# Editing a nanobody against a Rhodnius neglectus protein

The target was a putative inhibitor of apoptosis domain protein from Rhodnius neglectus.

Target sequence: MDVQDDLSTYQGRLKTFTESWPFSKGKLTRQEMAKAGFFYLKGDCVQCYYCEKELDCWEEEDDAFVEHKNHAAYCPFVKMFSEPPNSVTVHQAIELEKDKLLLSLDRSFEKWLKDIKEVNEQGISKFSKEIKKIRKLRL

Starting nanobody, numbered sequentially rather than by an antibody scheme: QVQLQESGGGLVEAGGSLRLSCLGSGLNVGLRRMGWFRQAPGKEREFVASINRSGSYINYADSVKGRFTISRDNAKNTVYLQMSSLKPEDTAVYYCAGSVSPGTYVWGQGTQVTVSS

Folding the sequences together gives this model.
Amino acid sequence: MDVQDDLSTYQGRLKTFTESWPFSKGKLTRQEMAKAGFFYLKGDCVQCYYCEKELDCWEEEDDAFVEHKNHAAYCPFVKMFSEPPNSVTVHQAIELEKDKLLLSLDRSFEKWLKDIKEVNEQGISKFSKEIKKIRKLRL
Amino acid sequence: QVQLQESGGGLVEAGGSLRLSCLGSGLNVGLRRMGWFRQAPGKEREFVASINRSGSYINYADSVKGRFTISRDNAKNTVYLQMSSLKPEDTAVYYCAGSVSPGTYVWGQGTQVTVSS
């Protein structure tokens, strides 16, 4: 993985933002998004490298890091920093990767529990699939 | 706490028009981007139109461009979908959606639009 693809770094996240990113001022510039832990997906949709939270439908006055905290208080990145960082130390980077892994493991465990329930309750499985489809819709 | 309520659906002949409304309600209603989706029987819900808070950025699905117009009245917390030149393939349940913060959507219960040939 080269530096351009390393989403654990500010520069790696910054490089994902193309000319299609619609904000050039305030707390929503591509620089502010990358400082807030986000990388670009499409339209005005971004995703945090550490917690995987996706956010879109931004308004010019929004603050990327404040919204990150509001929507994902559990995120190790927003827990570690009171303000969006320009850089992280090696120790901070190691801790963030550890916490990212722990969050991923928690999600895998919850998925395993859900899969067991779905085997036992086929109707609930169908409903859950429909909800996931709706949640993927973007304005 | 924000709730969306659609209205204006019904039965209309092909070539006709309908105007859908979607009213946002709840404490401190602060709807941002709003829009419409639709779902025909046996098909997945699909995007129709969206409008940002100021009205400066509007998007339409290709299948409705030139026939549908989205607008909003922020003083009334309402978004409208003016549908013209309706076709049988526009038959669907139309759902209003609105953003209350980045990545957080609220949905209405839907209103049926049926276009007869």

Every structure and every effect on binding described here was computed, not measured in an experiment.

## 1. S101D

Let's talk about S101D. Ser101, in the binder's CDR3 loop, hydrogen-bonded to His71 on a target helix. Replacing it with aspartate was predicted to hurt binding, so the starting design remained the incumbent, the best so far.

Asp101 rested against His71 without the hydrogen bond and brought a negative charge close to the target's Glu67. In this setting, it probably met repulsion with little to compensate.

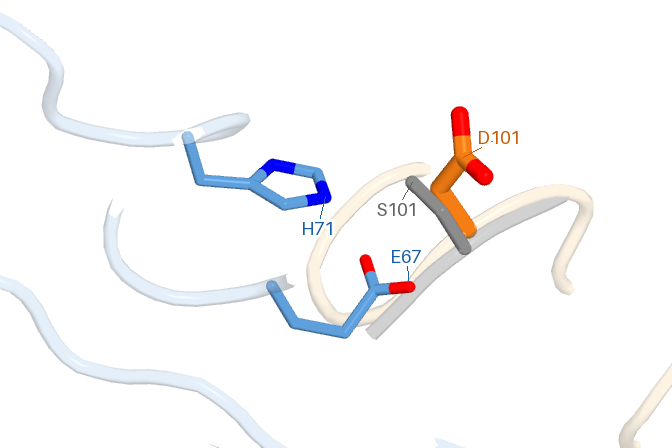
S101D, with the old side chain in gray, the new one in orange, and target residues Glu67 and His71 in blue. The close-ups each come from a single predicted structure, whose polar contacts are dashed; the text goes by what most predictions agree on, which may be fewer bonds.

## 2. S101N+T104L

This mutant changed Ser101 and Thr104 in CDR3, both of which hydrogen-bonded to the target's His71. The predicted direction for binding was downward, and neither edit was kept.

Asn101 only grazed His71, and Leu104 found no lasting partner. Losing the bonds to the histidine may have outweighed new contacts between CDR2 and the target's Glu60 and Pro22, though the cost could not be assigned to either edit alone.

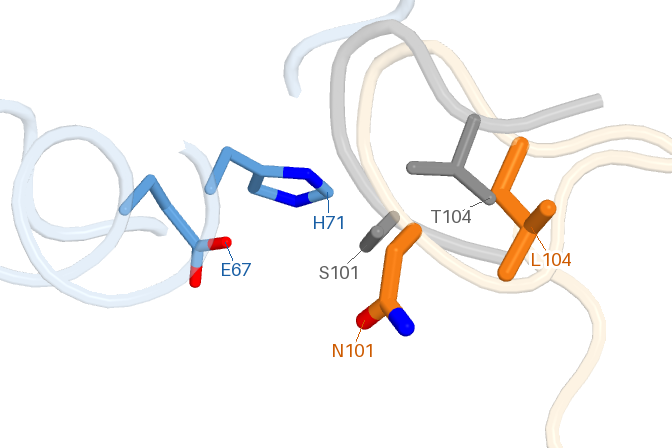
S101N+T104L beside target residues Glu67 and His71.

## 3. G98A

A methyl group was added at CDR3's Gly98, which only brushed the target's last residue, Leu139. The modelled outcome was essentially no change in binding, and the incumbent stayed.

Ala98 made no consistent contact with the target, so the methyl apparently had little to contribute. A hydrogen bond appeared between binder Ser56 and target Glu60, without an evident net benefit.

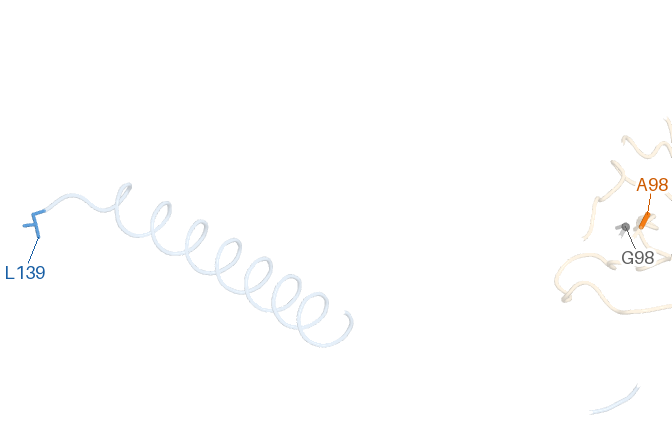
G98A with the target's Leu139.

## 4. R33L+S99N

Arg33, in CDR1, formed a salt bridge with the target's Asp44 and lay against its Cys57 and Leu139. Ser99, in CDR3, also touched Cys57. Versus the incumbent, R33L+S99N was predicted to be a far weaker binder, and it was dropped.

The mutant could not be placed reliably on the target, so its contacts were unknown. Removing the positive charge opposite Asp44 was a plausible cause, but the larger side chain at position 99 could also have contributed.

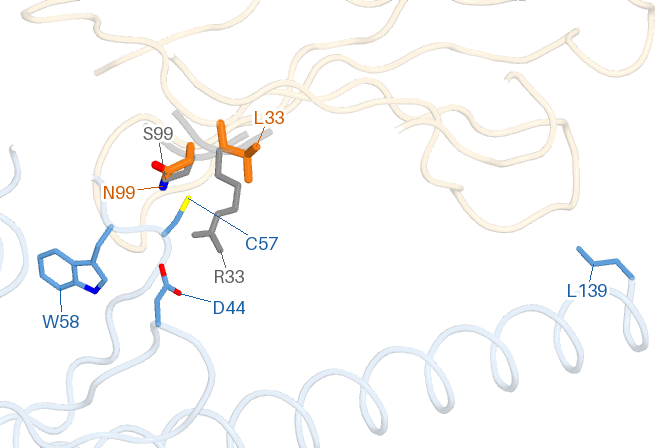
R33L+S99N with target residues Asp44, Cys57, Trp58 and Leu139.

## 5. P102L

Consider P102L. Pro102, in CDR3, sat against the target's Leu55, Trp58 and Glu67, while its backbone hydrogen-bonded to target His71. The edit helped predicted binding, and this mutant became the incumbent.

Leu102 kept those neighbors, now touching His71 without the hydrogen bond, and also reached target Cys57. A longer, more flexible nonpolar side chain probably fitted this partly hydrophobic patch better. The effects spread further: binder Ser101 lost its bond to His71, while in CDR2, Ser54 and Ser56 bonded to target Glu60 and Tyr57 settled against target Pro22.

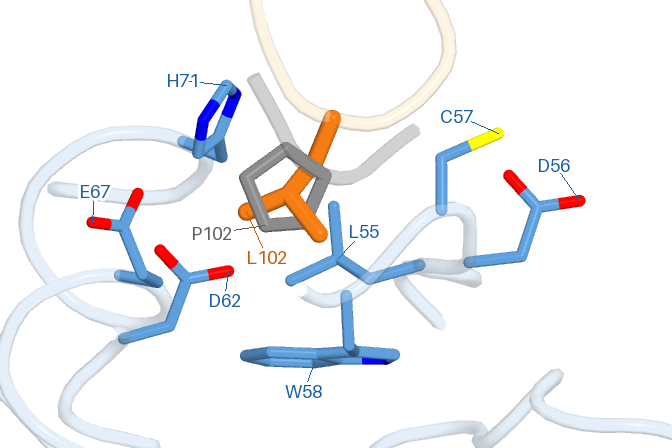
P102L among target residues Leu55, Cys57, Trp58, Glu67 and His71.

## 6. R33K

R33K exchanged one positive side chain for another. In the incumbent, binder Arg33 paired with the target's Asp44, touched its Cys57 and used its own backbone to hydrogen-bond to target Glu59. Computed binding moved upward, and R33K was carried forward with P102L.

Lys33 made the same contacts, so they did not explain the gain. Its slimmer charged end may simply have been easier to accommodate.

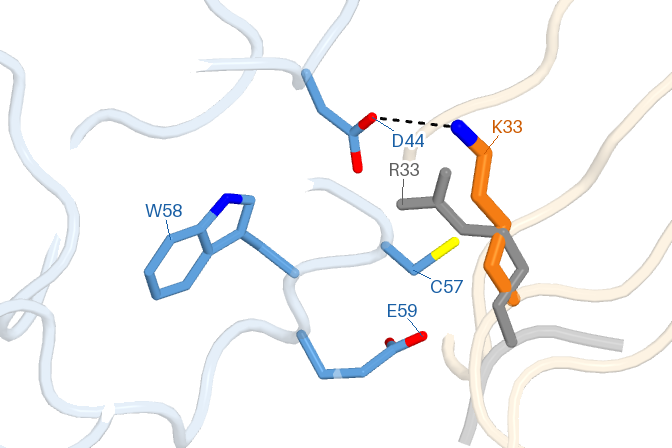
R33K with target residues Asp44, Cys57, Trp58 and Glu59.

## 7. S99A+S101D

Two edits were made in CDR3, where Ser99 lay against the target's Cys57 and Ser101 now only skimmed its His71. The predicted outcome was an improvement in binding, and both joined the incumbent.

Ala99 kept the Cys57 contact. Asp101 pressed against His71 and hydrogen-bonded to it, despite sitting near the like charge of target Glu67. That bond had been absent when S101D was tried on the starting design, so the altered surroundings may have positioned the aspartate better. The two edits arrived together, however, and neither could take sole credit.

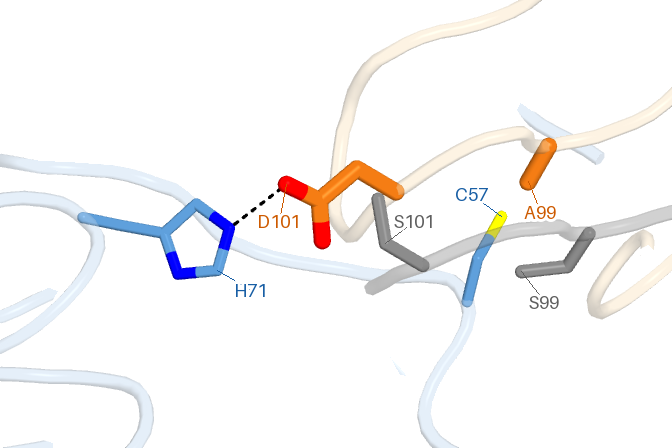
S99A+S101D beside the target's Cys57 and His71.

## 8. K33R+L102P

This mutant restored two starting residues. Binder Lys33 engaged the target's Asp44, Cys57, Glu59 and Leu139, and binder Leu102 covered its Leu55, Trp58, Glu67 and His71. Versus the incumbent, the mutant was expected to bind far more weakly, so Lys33 and Leu102 stayed.

Arg33 reproduced the lysine's contacts, but Pro102 held only His71. Binder Asp101 lost its bond to that histidine, and binder Gly103 lost its backbone-to-backbone bond with target Asp56. This suggested that proline had disturbed CDR3, although arginine had also been the less favored residue in mutant 6.

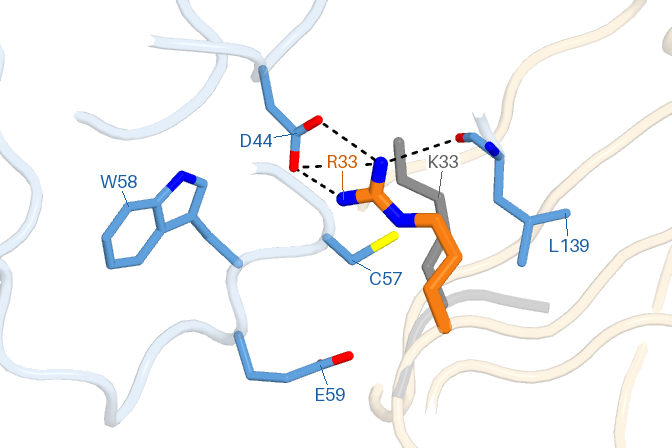
K33R with target residues Asp44, Cys57, Trp58, Glu59 and Leu139.

## 9. S50T

Let's turn to S50T, in CDR2, where Ser50 touched the target's Leu139. The edit made little difference to predicted binding and was not adopted.

Thr50 had no persistent contact with the target. The serine's contact was probably a minor one, since several other binder residues also surrounded Leu139.

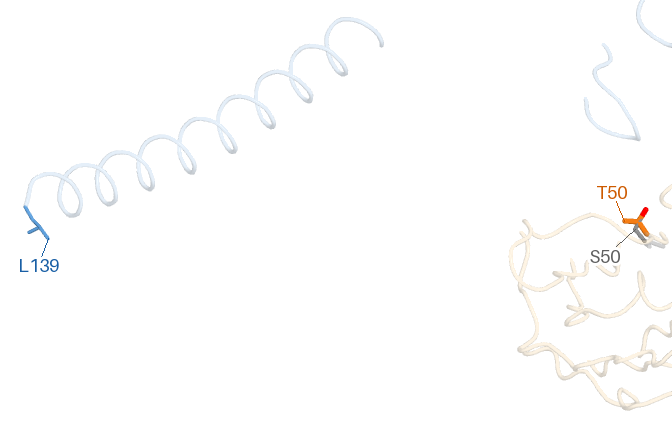
S50T with the target's Leu139.

## 10. R32S

R32S shortened a CDR1 residue with several partners. Arg32 formed a salt bridge with the target's Asp62, lay along its Glu59 and hydrogen-bonded to the backbone of its Cys57. The direction of predicted binding was steeply downward, and the incumbent stood.

No dependable bound arrangement emerged. Serine lacked both the charge and the reach of arginine, which probably left it unable to hold this acidic target loop.

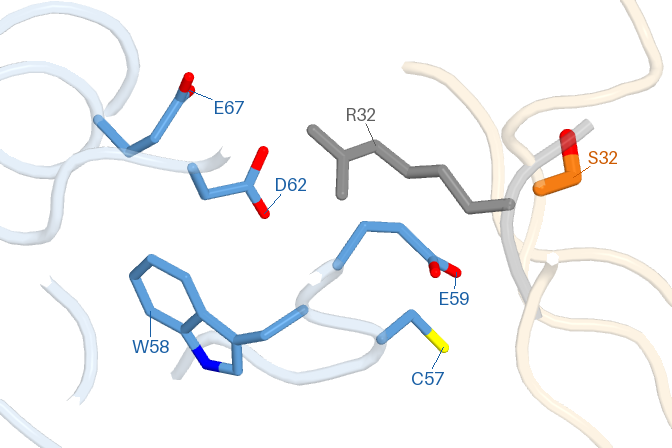
R32S laid onto the incumbent's pose, with target residues Cys57, Glu59 and Asp62.

## 11. D101V

Valine replaced the binder's Asp101, which touched and hydrogen-bonded to target His71 while lying near target Glu67. The computed outcome was a large decline in binding, and aspartate was retained.

Val101 still touched His71, but its side chain could not hydrogen-bond, and binder Gly103 lost a backbone bond to target Asp56. The polar contacts were apparently worth more than relief from the nearby negative charge.

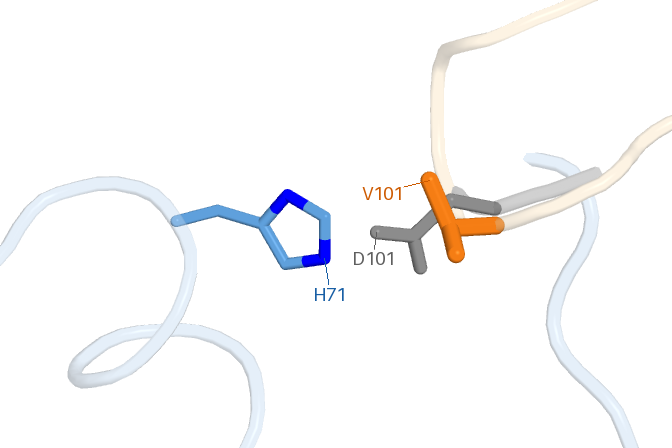
D101V beside the target's His71.

## 12. R32Q+S56R

This mutant removed an arginine from CDR1 and added one to CDR2. Binder Arg32 held the target's Cys57, Glu59 and Asp62, while binder Ser56 hydrogen-bonded to its Glu60. Against the incumbent, the mutant was modelled as a much weaker binder and was set aside.

Its position on the target was uncertain. Net charge had been preserved, which suggested that the placement of charge mattered, though either edit could have done the damage.

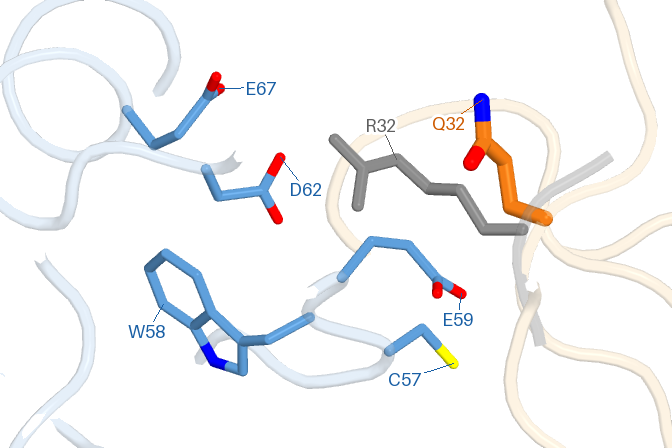
R32Q laid onto the incumbent's pose, with target residues Cys57, Glu59 and Asp62.

## 13. A97L+D101T

Take A97L+D101T, both in CDR3. Ala97 touched the target's Leu139, and Asp101 hydrogen-bonded to its His71. The pair was predicted to hurt binding badly and was not kept.

Thr101 preserved both the contact and the hydrogen bond with His71, whereas Leu97 made no stable target contact. Leucine may have been too bulky for the alanine's place, or threonine may have been an incomplete substitute for aspartate. This mutant could not separate those explanations.

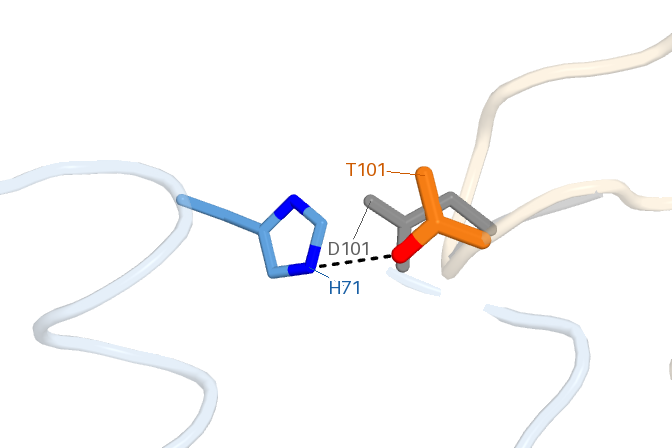
D101T beside the target's His71.

## 14. R32P

R32P put proline in place of the CDR1 arginine that engaged the target's Cys57 backbone, Glu59 and Asp62. Predicted binding went sharply downward, leaving the incumbent unchanged.

There was no trustworthy complex to inspect. Proline could not supply the salt bridge and might have bent the loop, but serine's similar result pointed to the loss of arginine as the simpler explanation.

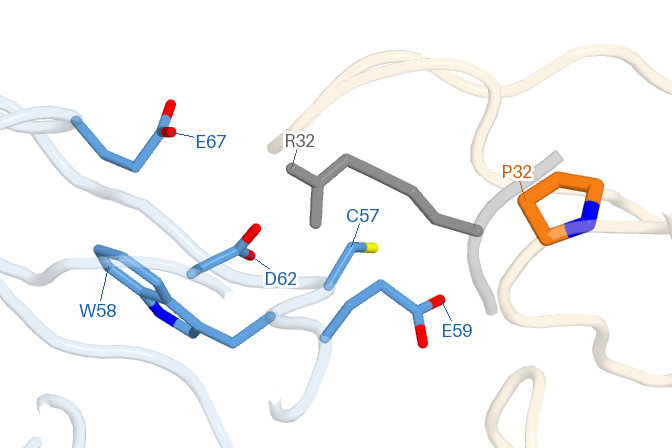
R32P with target residues Cys57, Trp58, Glu59 and Asp62.

## 15. Y57N+D101L

Edits were made in two binder loops. Tyr57, in CDR2, rested on the target's Pro22 and Asp44 and hydrogen-bonded to the latter's backbone. Asp101, in CDR3, bonded to target His71. The expected outcome was a severe decline in binding, and both edits were discarded.

The mutant's placement was too uncertain to assign contacts. Leucine plausibly shared valine's shortcoming at position 101, and losing the tyrosine ring may have added to the cost.

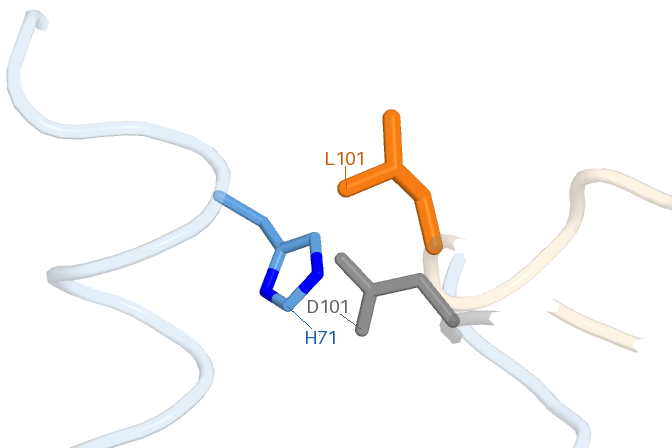
D101L beside the target's His71.

## 16. R32Q

Here R32Q was tried alone, replacing the binder arginine that paired with target Asp62 and contacted target Cys57 and Glu59. Versus the incumbent, this mutant was predicted to be far weaker, and Arg32 stayed.

Again no reliable complex emerged, so R32Q did not need S56R to produce a large loss. Glutamine was fairly long and could donate hydrogen bonds, which suggested that the site depended on arginine's charged guanidinium group or its full reach.

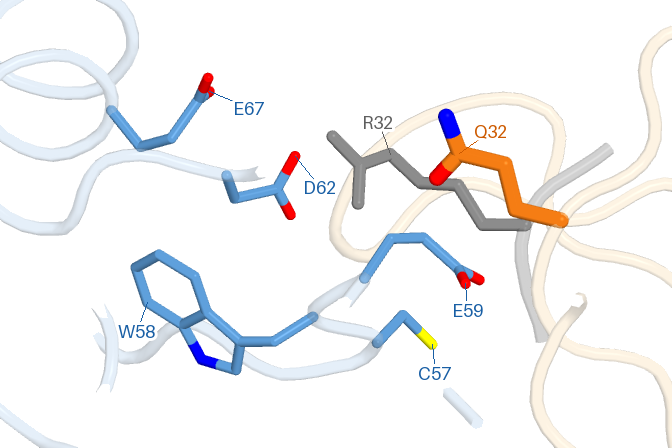
R32Q with target residues Cys57, Trp58, Glu59 and Asp62.

## The final design and what the predictions favored

The best design overall was mutant 7, carrying R33K+S99A+S101D+P102L. It was predicted to bind far better than the starting nanobody, and its interface was modelled with confidence.

Final sequence: QVQLQESGGGLVEAGGSLRLSCLGSGLNVGLRKMGWFRQAPGKEREFVASINRSGSYINYADSVKGRFTISRDNAKNTVYLQMSSLKPEDTAVYYCAGAVDLGTYVWGQGTQVTVSS

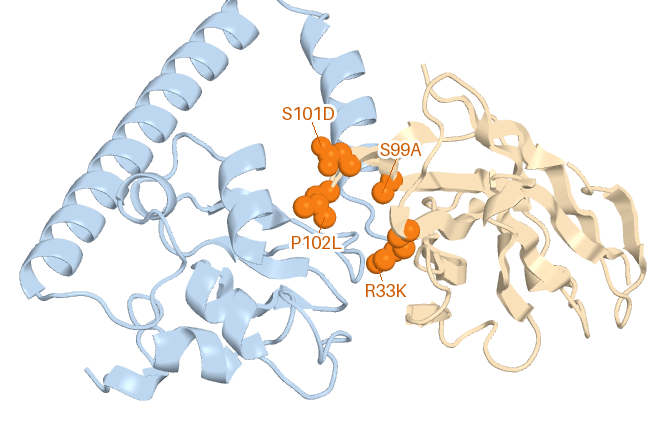
The whole final complex, with the target in pale blue, the binder in pale orange and the side chains that differ from the start as orange spheres.

The predictions favored well-placed positive charges in CDR1: arginine at 32 facing target Asp62, and lysine at 33 facing target Asp44. CDR2 complemented the same acidic surface. Its Arg53 paired with target Glu61, its Asn52, Ser54 and Ser56 hydrogen-bonded to target Glu60, and its Tyr57 lay on target Pro22 and Asp44.

In CDR3, they favored leucine at 102 against the target's Leu55 and Trp58 and, in that setting, a small residue at 99 together with an aspartate at 101 bonded to target His71. Binder Gly103 and Tyr105 held target Asp56, while framework residues Phe37, Phe47 and Trp107 together covered the target's hydrophobic Ile134, Leu137 and Leu139, although no edit tested these five positions.

The predictions argued against trading Arg32 for a neutral residue, placing a nonpolar side chain at 101 or returning to proline at 102. Removing the charge at 33, enlarging 97 or 99 and replacing Tyr57 also looked risky, but that evidence came only from paired edits.